# Nanobody substitutions against a GYD domain protein

The target was a GYD domain superfamily protein from unclassified Chloroflexota.

Target sequence: MAIYILLGTLTDEGAENLRVNPDWIGELNRDLEVMGVKMLSQYAVLGPYDIVSLIEAPDNKSVIRVSTELTLRGSLKITTLPAMPIEEYLATLR

Starting nanobody, numbered sequentially along the chain: QVQLVESGGGLVQAGGSLRLSCAASGSTFRIYSMGWYRQAPGKQRELVAAILISGFLYYADSVKGRFTLSRDNAKNTVYLQMNSLKPEDTAVYYCNVRTRRSYWGQGTQVTVSS

The two are predicted to dock like this:
């Protein structure tokens, strides 16, 4: 299992989906979990992105599958950052 | 509004088969997923099988190899073929269709006698 940060931007359709059904994001998250990823935390943010999600996934293939699903839904545009906990990074320096 | 028409439940002996169907009509929005949940008396509703817009198929471990979900996109219909049925499969089965909103069928009883 590895950590990924998903930097999401709502499309016009995605913003409208949330306006009409605020529970929509939770429904999306459950579908992503069915695909084998774990939602660790999720934030609505200010700036160039709208929703930032911290996930755990077994491999890049699983994250690509999630990205394909989101693209076909047309609600979020995702930039993916493979990541590790800061403590783990610091350990590599010792 | 999305309307769901479910069919195919009933009583069957262990080892038998049933086929559930669920047709979705009236959606003007993209369908993100279609699938089936079940709820046995005294238990929480559990996801049995789902097909996502990308075609990704999910099956609960308890039904893998025995149940097959398929989708007819032209009809917005999903079928759950349930083979090698066991008494533990006894439950009310609910169709679930998700667009920007989530829609649930009325439920159909499946009873598997030993």
């Amino acid at each position: 299992m590895a950590i990924y940060i998903l930097l999401g931007t709502l499309t016009d359709e995605g913003a409208e989906n949330l306006r009409v059904n605020p529970d929509w994001i939770g429904e999306l998250n459950r579908d992503l979990e069915v695909m084998g990823v774990k939602m660790l935390s999720q934030y609505a943010v200010l700036g160039p992105y709208d929703i930032v999600s911290l996930i755990e996934a077994p491999d890049n293939k699983s994250v690509i599958r999630v990205s394909t699903e989101l693209t076909l839904r047309g609600s979020l545009k995702i930039t993916t950052l493979p990541a590790m906990p800061i403590e783990e990074y610091l350990a590599t320096l010792r | 509004q999305v309307q769901l028409v479910e069919s195919g439940g009933g009583l069957v002996q262990a080892g038998g088969s049933l086929r559930l169907s669920c047709a979705a009509s009236g959606s003007t929005f993209r369908i993100y997923s279609m699938g089936w949940y079940r709820q046995a008396p005294g238990k929480q509703r559990e996801l049995v099988a789902a097909i996502l817009i990308s075609g990704f198929l999910y099956y609960a471990d308890s039904v893998k190899g025995r149940f097959t979900l398929s989708r007819d996109n032209a009809k917005n219909t999903v079928y759950l073929q349930m083979n090698s049925l066991k008494p533990e499969d006894t439950a009310v089965y609910y169709c679930n269709v998700r667009t920007r909103r989530s829609y649930w069928g009325q439920g159909t009883q499946v009873t598997v006698s030993s």

Nothing here was measured: every structure and every effect on binding is a prediction.

## Trial 1: p.Tyr58Leu

If I had to sum up the prediction for p.Tyr58Leu in a word, it'd be "worse". The binder's Tyr58, in CDR2, rested against Val34 on a target helix. Leucine kept that contact, though perhaps with less coverage than a ring. The binder's Arg98 also came near target Arg73, a possible repulsion.

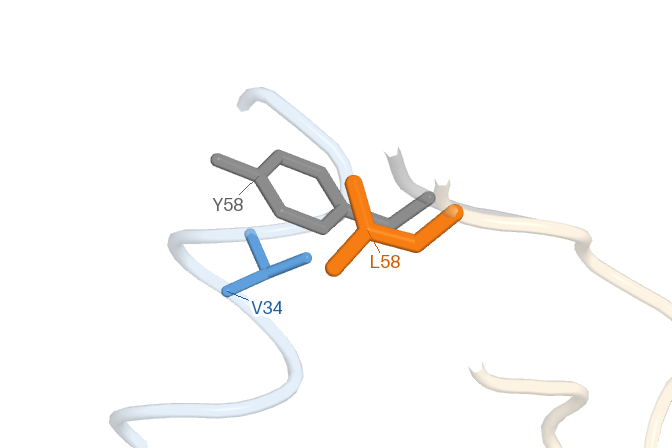
p.Tyr58Leu beside target Val34, with the old side chain gray, the new one orange and target residues blue. Throughout, dashed lines are the polar contacts of just the one model drawn; the discussion ignores those that don't recur across predictions.

## Trial 2: p.Tyr32Leu

With p.Tyr32Leu, the binder was predicted to bind less readily. In CDR1, Tyr32 had hydrogen-bonded to target Glu13, Asn17 and Ser75 and leaned against Trp24 and Arg73. Leucine, whose side chain cannot hydrogen-bond, kept only Arg73, apparently with nothing to make up the loss.

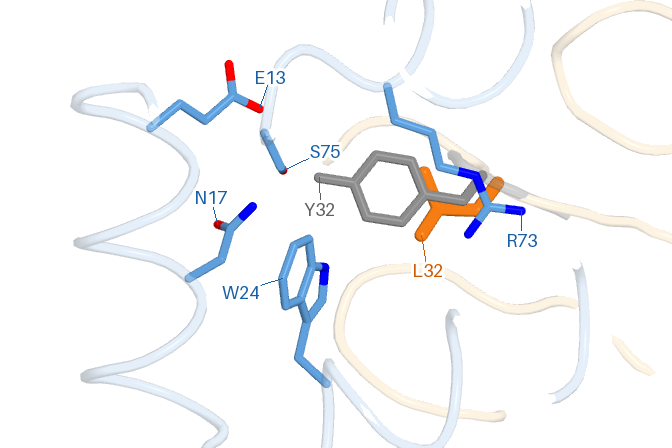
p.Tyr32Leu with target Glu13, Asn17, Trp24, Arg73 and Ser75.

## Trial 3: p.Leu52Ile, p.Phe56Glu, p.Arg101Asp

The variant with p.Leu52Ile, p.Phe56Glu and p.Arg101Asp was predicted to bind far more weakly than the baseline, the best design so far. It could not be placed reliably on the target. In CDR2, Leu52 had touched target Met35 and Glu69, and Phe56 had covered Met35 and Arg65. In CDR3, Arg101 had hydrogen-bonded to the backbone of target Val20. Putting a charge beside greasy Met35 may have hurt, but we cannot single out a substitution.

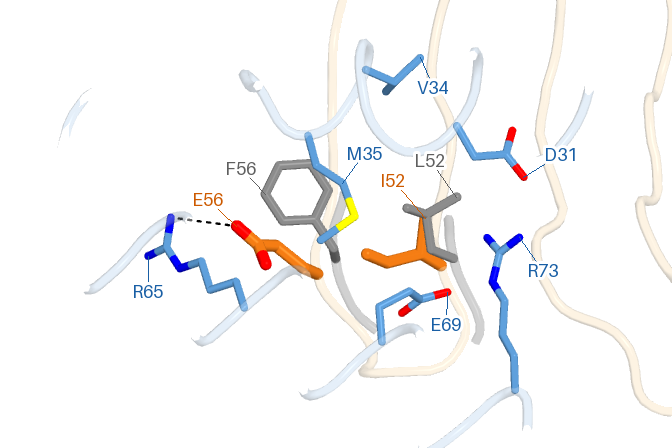
p.Leu52Ile and p.Phe56Glu with target Asp31, Val34, Met35, Arg65, Glu69 and Arg73.

## Trial 4: p.Phe56Tyr

Carrying p.Phe56Tyr, the binder formed a stronger predicted interaction and became the new baseline. Tyrosine kept phenylalanine's contacts with target Met35 and Arg65 and also reached Val34. The hydroxyl made no evident hydrogen bond, so the gain may have come from fuller coverage of this patch.

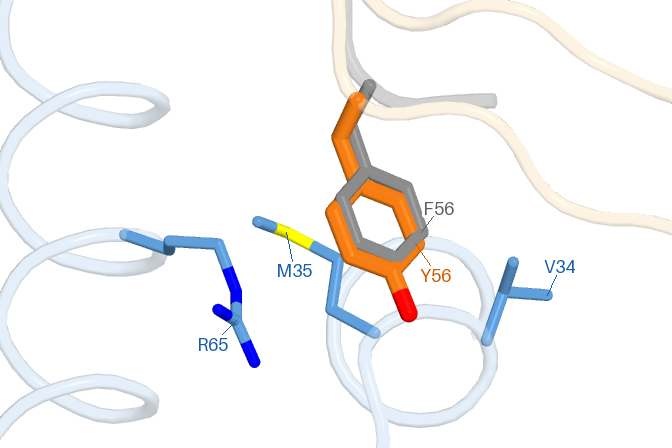
p.Phe56Tyr with target Val34, Met35 and Arg65.

## Trial 5: p.Arg30Lys, p.Leu52Lys, p.Ser54Lys

p.Arg30Lys, p.Leu52Lys and p.Ser54Lys versus the baseline: far weaker in prediction. No dependable binding arrangement emerged. Arg30, in CDR1, had formed a salt bridge with target Glu13 and hydrogen bonds to the backbone of Leu72 and Arg73. Leu52 had lain against target Asp31, Met35 and Glu69, while Ser54, in CDR2, had hydrogen-bonded to Glu69. Lysines might seem natural partners for those acids, but together they evidently did not fit.

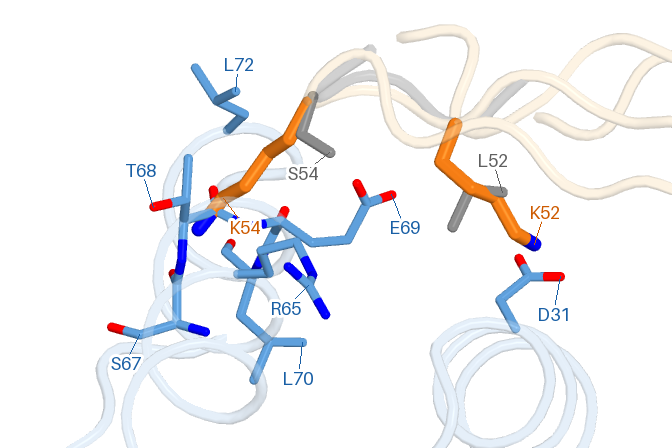
p.Leu52Lys and p.Ser54Lys, laid onto the earlier design's pose, near target Asp31, Arg65, Glu69 and Leu72.

## Trial 6: p.Arg30Gln, p.Tyr32Val, p.Tyr56Leu

If the binder took on p.Arg30Gln, p.Tyr32Val and p.Tyr56Leu, its complex was expected to form far less readily. Gln30 kept only a hydrogen bond to the backbone of target Leu72. Val32 lost the bonds to target Asn17 and Ser75, and Leu56 fell short of Val34. The binder's Arg100 gained a hydrogen bond to Asn17, but the combined losses probably outweighed it.

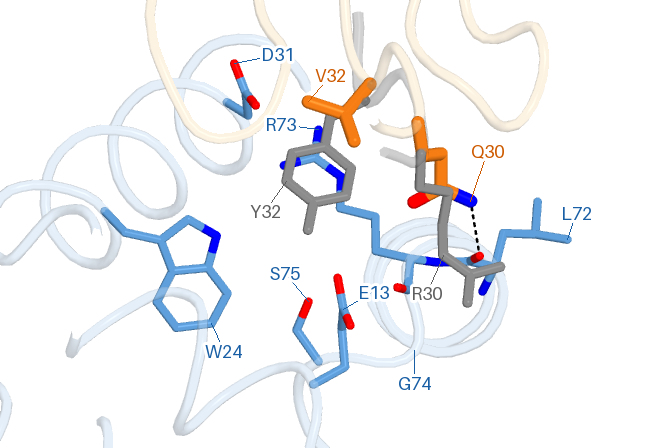
p.Tyr32Val and p.Arg30Gln near target Glu13, Trp24, Leu72, Arg73 and Ser75.

## Trial 7: p.Arg100Tyr

My one word for the predicted effect of p.Arg100Tyr would be "worse". Arg100, in CDR3, lay along target Asn17 and Val20, its backbone hydrogen-bonded to Asn21 in a target loop. Tyrosine kept all this and touched Asn21 further, although the binder's Leu52 lost target Asp31. The local contacts did not explain the decline.

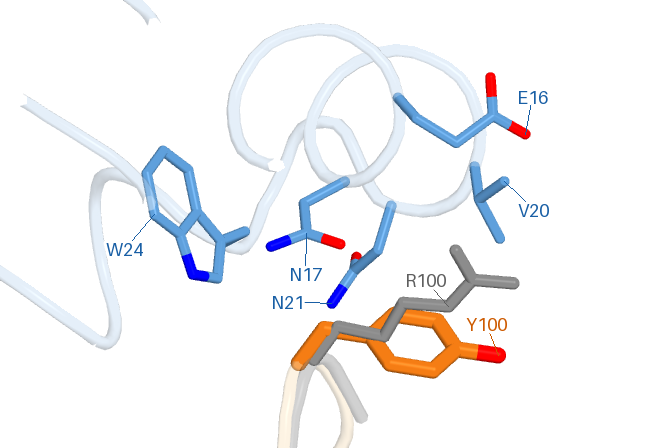
p.Arg100Tyr with target Glu16, Asn17, Val20, Asn21 and Trp24.

## Trial 8: p.Leu52Asn, p.Ile53Lys, p.Ser54Thr

Given p.Leu52Asn, p.Ile53Lys and p.Ser54Thr, the binder was predicted to bind far less readily. Its position on the target became uncertain. This CDR2 stretch had set Leu52 against target Met35, Ile53 against Leu72 and Ser54 against Glu69. The hydrophobic side chains turned polar or charged and the serine gained a branch; any of these could have been responsible.

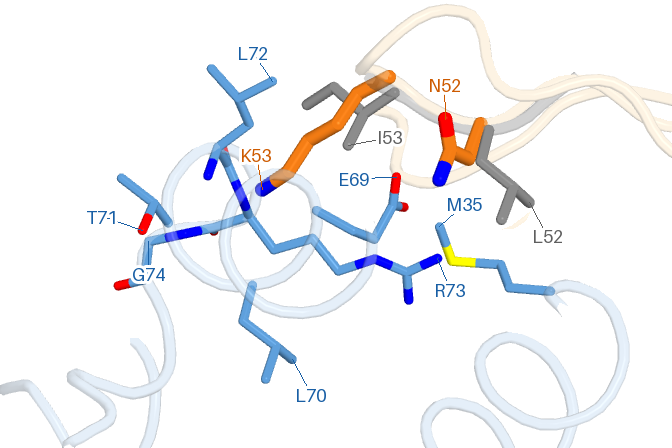
p.Ile53Lys and p.Leu52Asn, laid onto the earlier design's pose, near target Met35, Glu69, Leu72 and Arg73.

## Trial 9: p.Arg100Leu

The p.Arg100Leu variant was a weaker predicted binder than the baseline. Leucine preserved arginine's contacts and added target Trp24, while the binder's Tyr32 lost its hydrogen bond to target Ser75. Notice that tyrosine and leucine both added contact here and still lost. Arginine's charge may have suited a helix bearing target Glu13 and Glu16, though no salt bridge confirmed that.

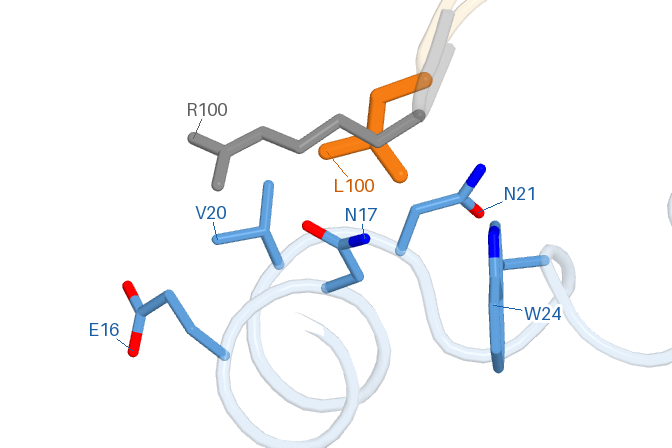
p.Arg100Leu with target Glu16, Asn17, Val20, Asn21 and Trp24.

## Trial 10: p.Ser54Arg, p.Tyr56Gly, p.Arg101Tyr

Carrying p.Ser54Arg, p.Tyr56Gly and p.Arg101Tyr, the binder made a far weaker predicted interaction. The modelling settled on no trustworthy complex. Arg101 had only grazed target Val20 and Asn21, so suspicion fell on CDR2, where glycine removed the ring over target Met35 and arginine replaced the small serine at Glu69.

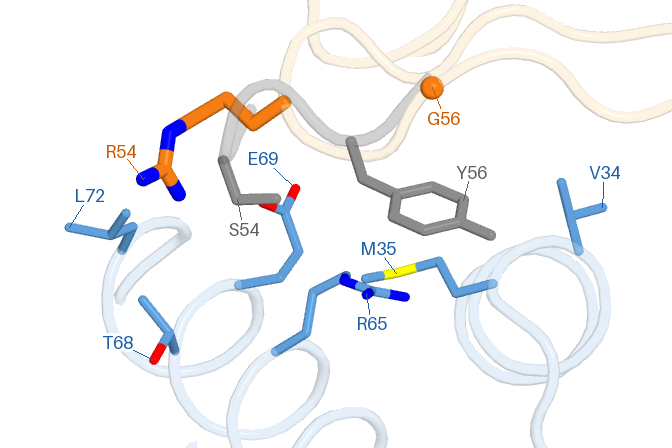
p.Ser54Arg and p.Tyr56Gly with target Val34, Met35, Arg65, Thr68, Glu69 and Leu72.

## Trial 11: p.Ser54Tyr

p.Ser54Tyr against the baseline: far weaker predicted binding. The variant found no convincing fit. Ser54 had nestled against target Glu69, hydrogen-bonding through both backbone and side chain. Tyrosine also offers a hydroxyl, but at the end of a ring for which there was probably no room.

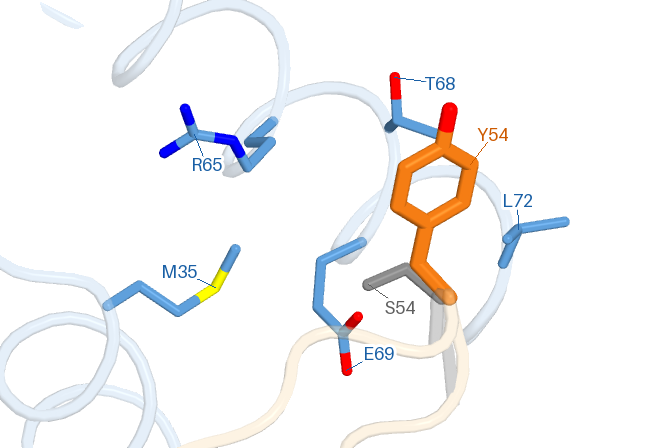
p.Ser54Tyr with target Met35, Arg65, Thr68, Glu69 and Leu72.

## Trial 12: p.Ser54Arg

With p.Ser54Arg alone, the complex was expected to form far less readily. Again the binder could not be positioned with confidence, so this substitution was enough to reproduce the collapse in trial 10. Arginine could in principle pair with target Glu69, but serine's small size seemed to matter more than opposite charge.

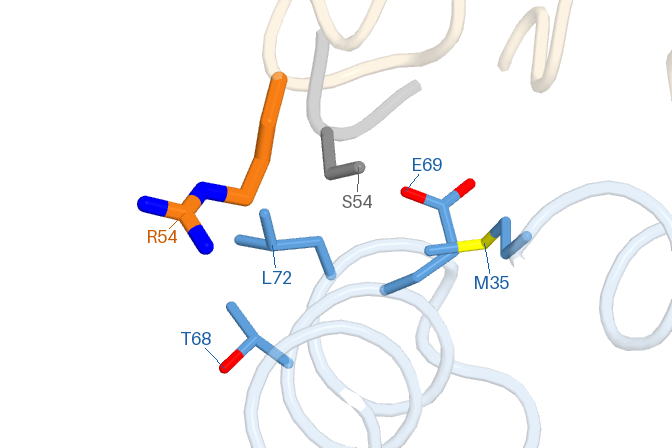
p.Ser54Arg with target Met35, Thr68, Glu69 and Leu72.

## Trial 13: p.Tyr56Ser

Asked to sum up p.Tyr56Ser, I'd call the prediction "worse". Serine still touched target Met35 but lost Val34 and Arg65, and a new hydrogen bond from the binder's Arg100 to target Asn17 did not compensate. A hydroxyl without the ring was apparently too little.

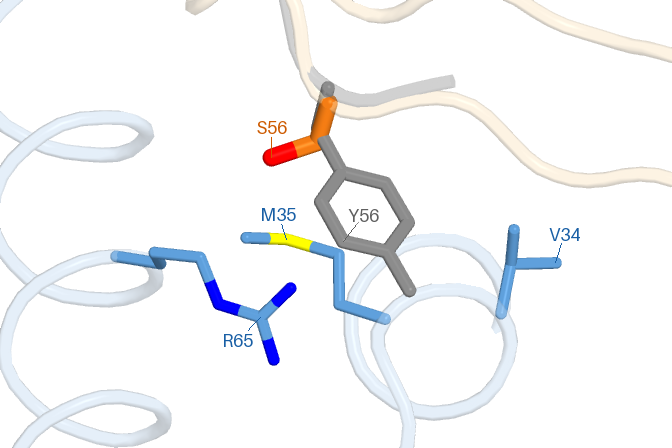
p.Tyr56Ser with target Val34, Met35 and Arg65.

## Trial 14: p.Tyr32Arg

Bearing p.Tyr32Arg, the binder was predicted to bind far less readily. No reliable complex was found. Tyr32 had hydrogen-bonded to target Asn17 and Ser75 while resting against Arg73, so an arginine here would plausibly have been repelled by the target's own.

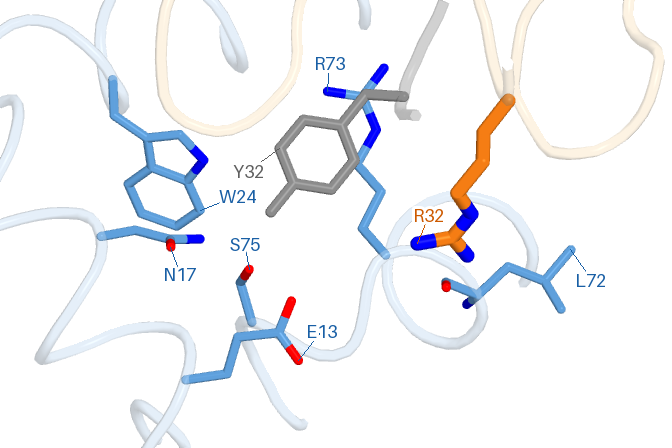
p.Tyr32Arg, laid onto the earlier design's pose, near target Glu13, Asn17, Trp24, Arg73 and Ser75.

## Trial 15: p.Leu52Phe

The p.Leu52Phe variant was a stronger predicted binder and took over as the baseline. Phenylalanine retained leucine's contacts with target Asp31, Met35 and Glu69 and extended to Val34. The larger ring probably buried more of the hydrophobic surface of Val34 and Met35.

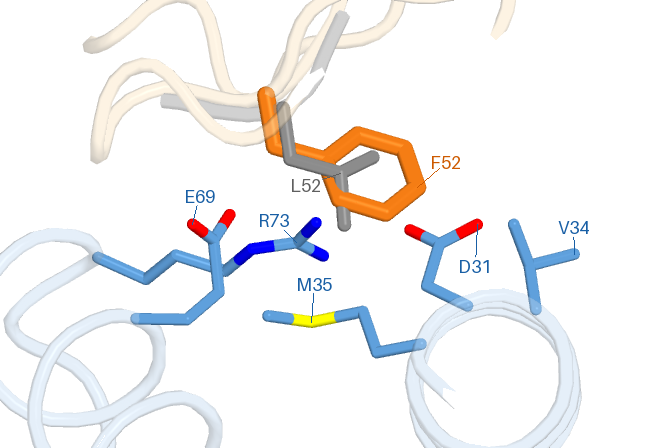
p.Leu52Phe with target Asp31, Val34, Met35, Glu69 and Arg73.

## Trial 16: p.Tyr32Asp, p.Thr99Gly, p.Arg101Phe

Carrying p.Tyr32Asp, p.Thr99Gly and p.Arg101Phe, the binder formed a stronger predicted interaction, and all three entered the baseline. Asp32 gave up the hydrogen bonds to target Asn17 and Ser75 but stayed against Arg73, where negative charge may have helped. In CDR3, Gly99 brushed target Trp24, whereas threonine had made no lasting contact, and Phe101 settled against Val20 and Asn21, which arginine had only skimmed.

Elsewhere in the binder, framework Leu47 reached target Val34, Arg100 reached Glu16, and Arg30 lost its salt bridge to Glu13. We cannot credit any one substitution.

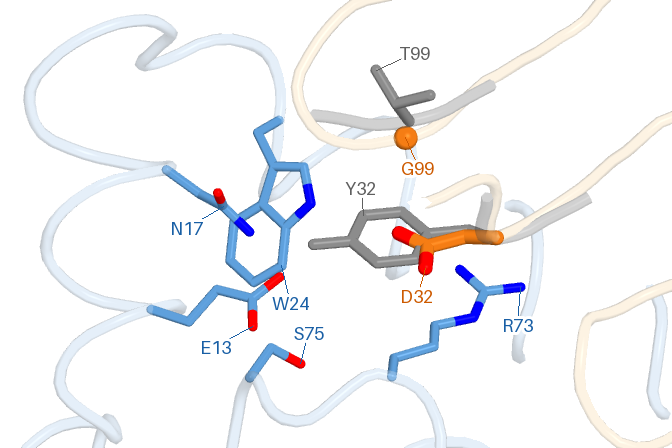
p.Tyr32Asp and p.Thr99Gly with target Glu13, Asn17, Trp24, Arg73 and Ser75.

## Trial 17: p.Arg30Ser

p.Arg30Ser versus the baseline: about equivalent in predicted binding, so Arg30 stayed. Arginine had hydrogen-bonded to the backbone of target Leu72 and touched Arg73, while serine made no consistent contact. Those interactions were apparently worth little in this design.

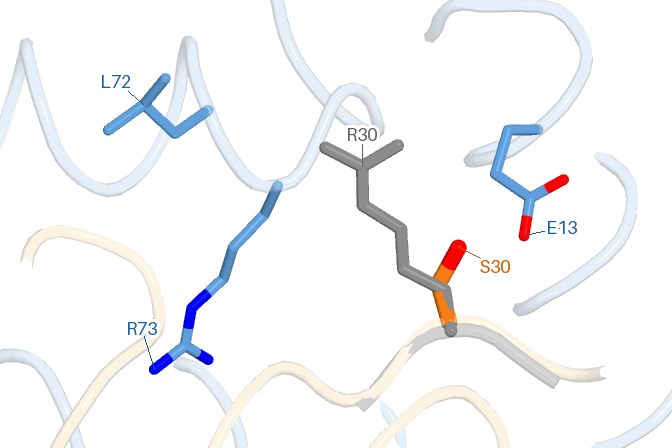
p.Arg30Ser with target Glu13, Leu72 and Arg73.

## Trial 18: p.Ile53Trp

If the binder underwent p.Ile53Trp, its complex was predicted to form less readily. Tryptophan kept the backbone hydrogen bond to target Glu69 and the contact with Leu72, adding Arg73 and a hydrogen bond to Leu72's backbone. But the binder's Phe52 and Ser54 both lost their close fit against Glu69, suggesting that the bulky ring displaced its neighbors.

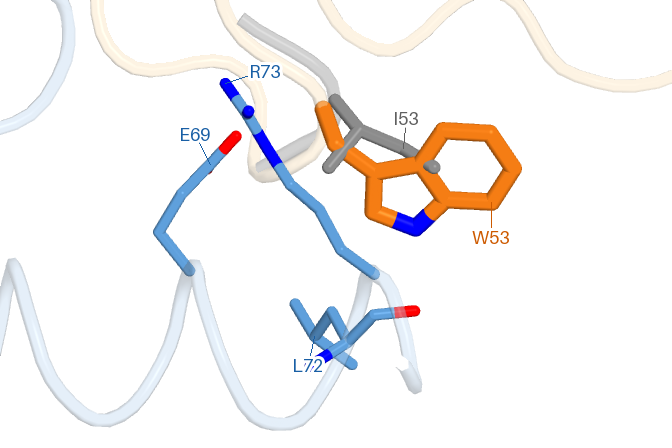
p.Ile53Trp with target Glu69, Leu72 and Arg73.

## Trial 19: p.Phe52Lys

Summing up p.Phe52Lys takes two words: the prediction was "far worse". Lysine formed a salt bridge with target Asp31 and still touched Glu69, but abandoned Val34 and Met35. The ion pair was seemingly poor payment for that hydrophobic contact.

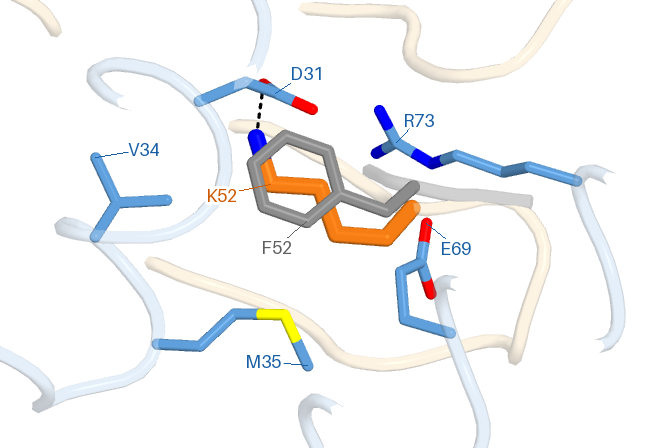
p.Phe52Lys with target Asp31, Val34, Met35, Glu69 and Arg73.

## The final design and what the target favored

The best design came from trial 16 and was predicted to bind far better than the start, with a confidently modelled interface. It carried p.Tyr32Asp, p.Leu52Phe, p.Phe56Tyr, p.Thr99Gly and p.Arg101Phe.

Final sequence: QVQLVESGGGLVQAGGSLRLSCAASGSTFRIDSMGWYRQAPGKQRELVAAIFISGYLYYADSVKGRFTLSRDNAKNTVYLQMNSLKPEDTAVYYCNVRGRFSYWGQGTQVTVSS

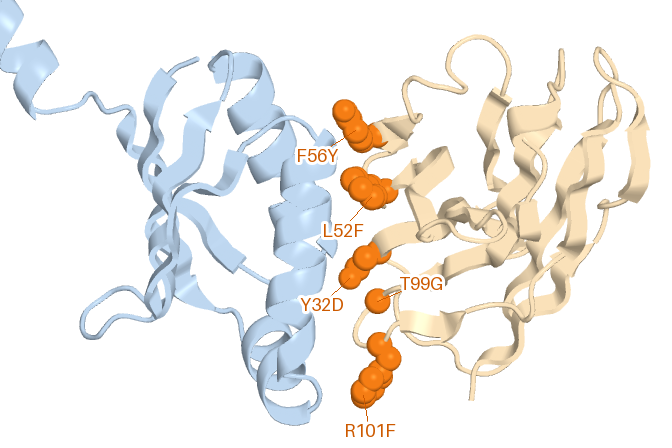
The whole final complex, with the target pale blue, the binder pale orange and side chains that differ from the start as orange spheres.

So what did this target want? Above all, the predictions favored a closely fitted CDR2. That meant aromatic side chains over target Val34 and Met35, namely Phe52, Tyr56 and Tyr58, with compact, hydrophobic Ile53 against target Leu72 and small Ser54 hydrogen-bonded to Glu69.

In CDR3, they favored Arg100 along target Glu16, Asn17 and Val20. Arg98 formed a salt bridge with target Asp31 in both the starting and final designs, but was never varied. Asp32 beside target Arg73, Gly99, and Phe101 against target Val20 were supported only as a set, and Arg30 appeared dispensable by the end.

The predictions argued against bulk at binder positions 53 and 54, lysine at 52, leucine or arginine for Tyr32, losing the rings at 56 and 58, and tyrosine or leucine at 100. An extra contact or salt bridge did not pay when it came at the expense of the CDR2 fit.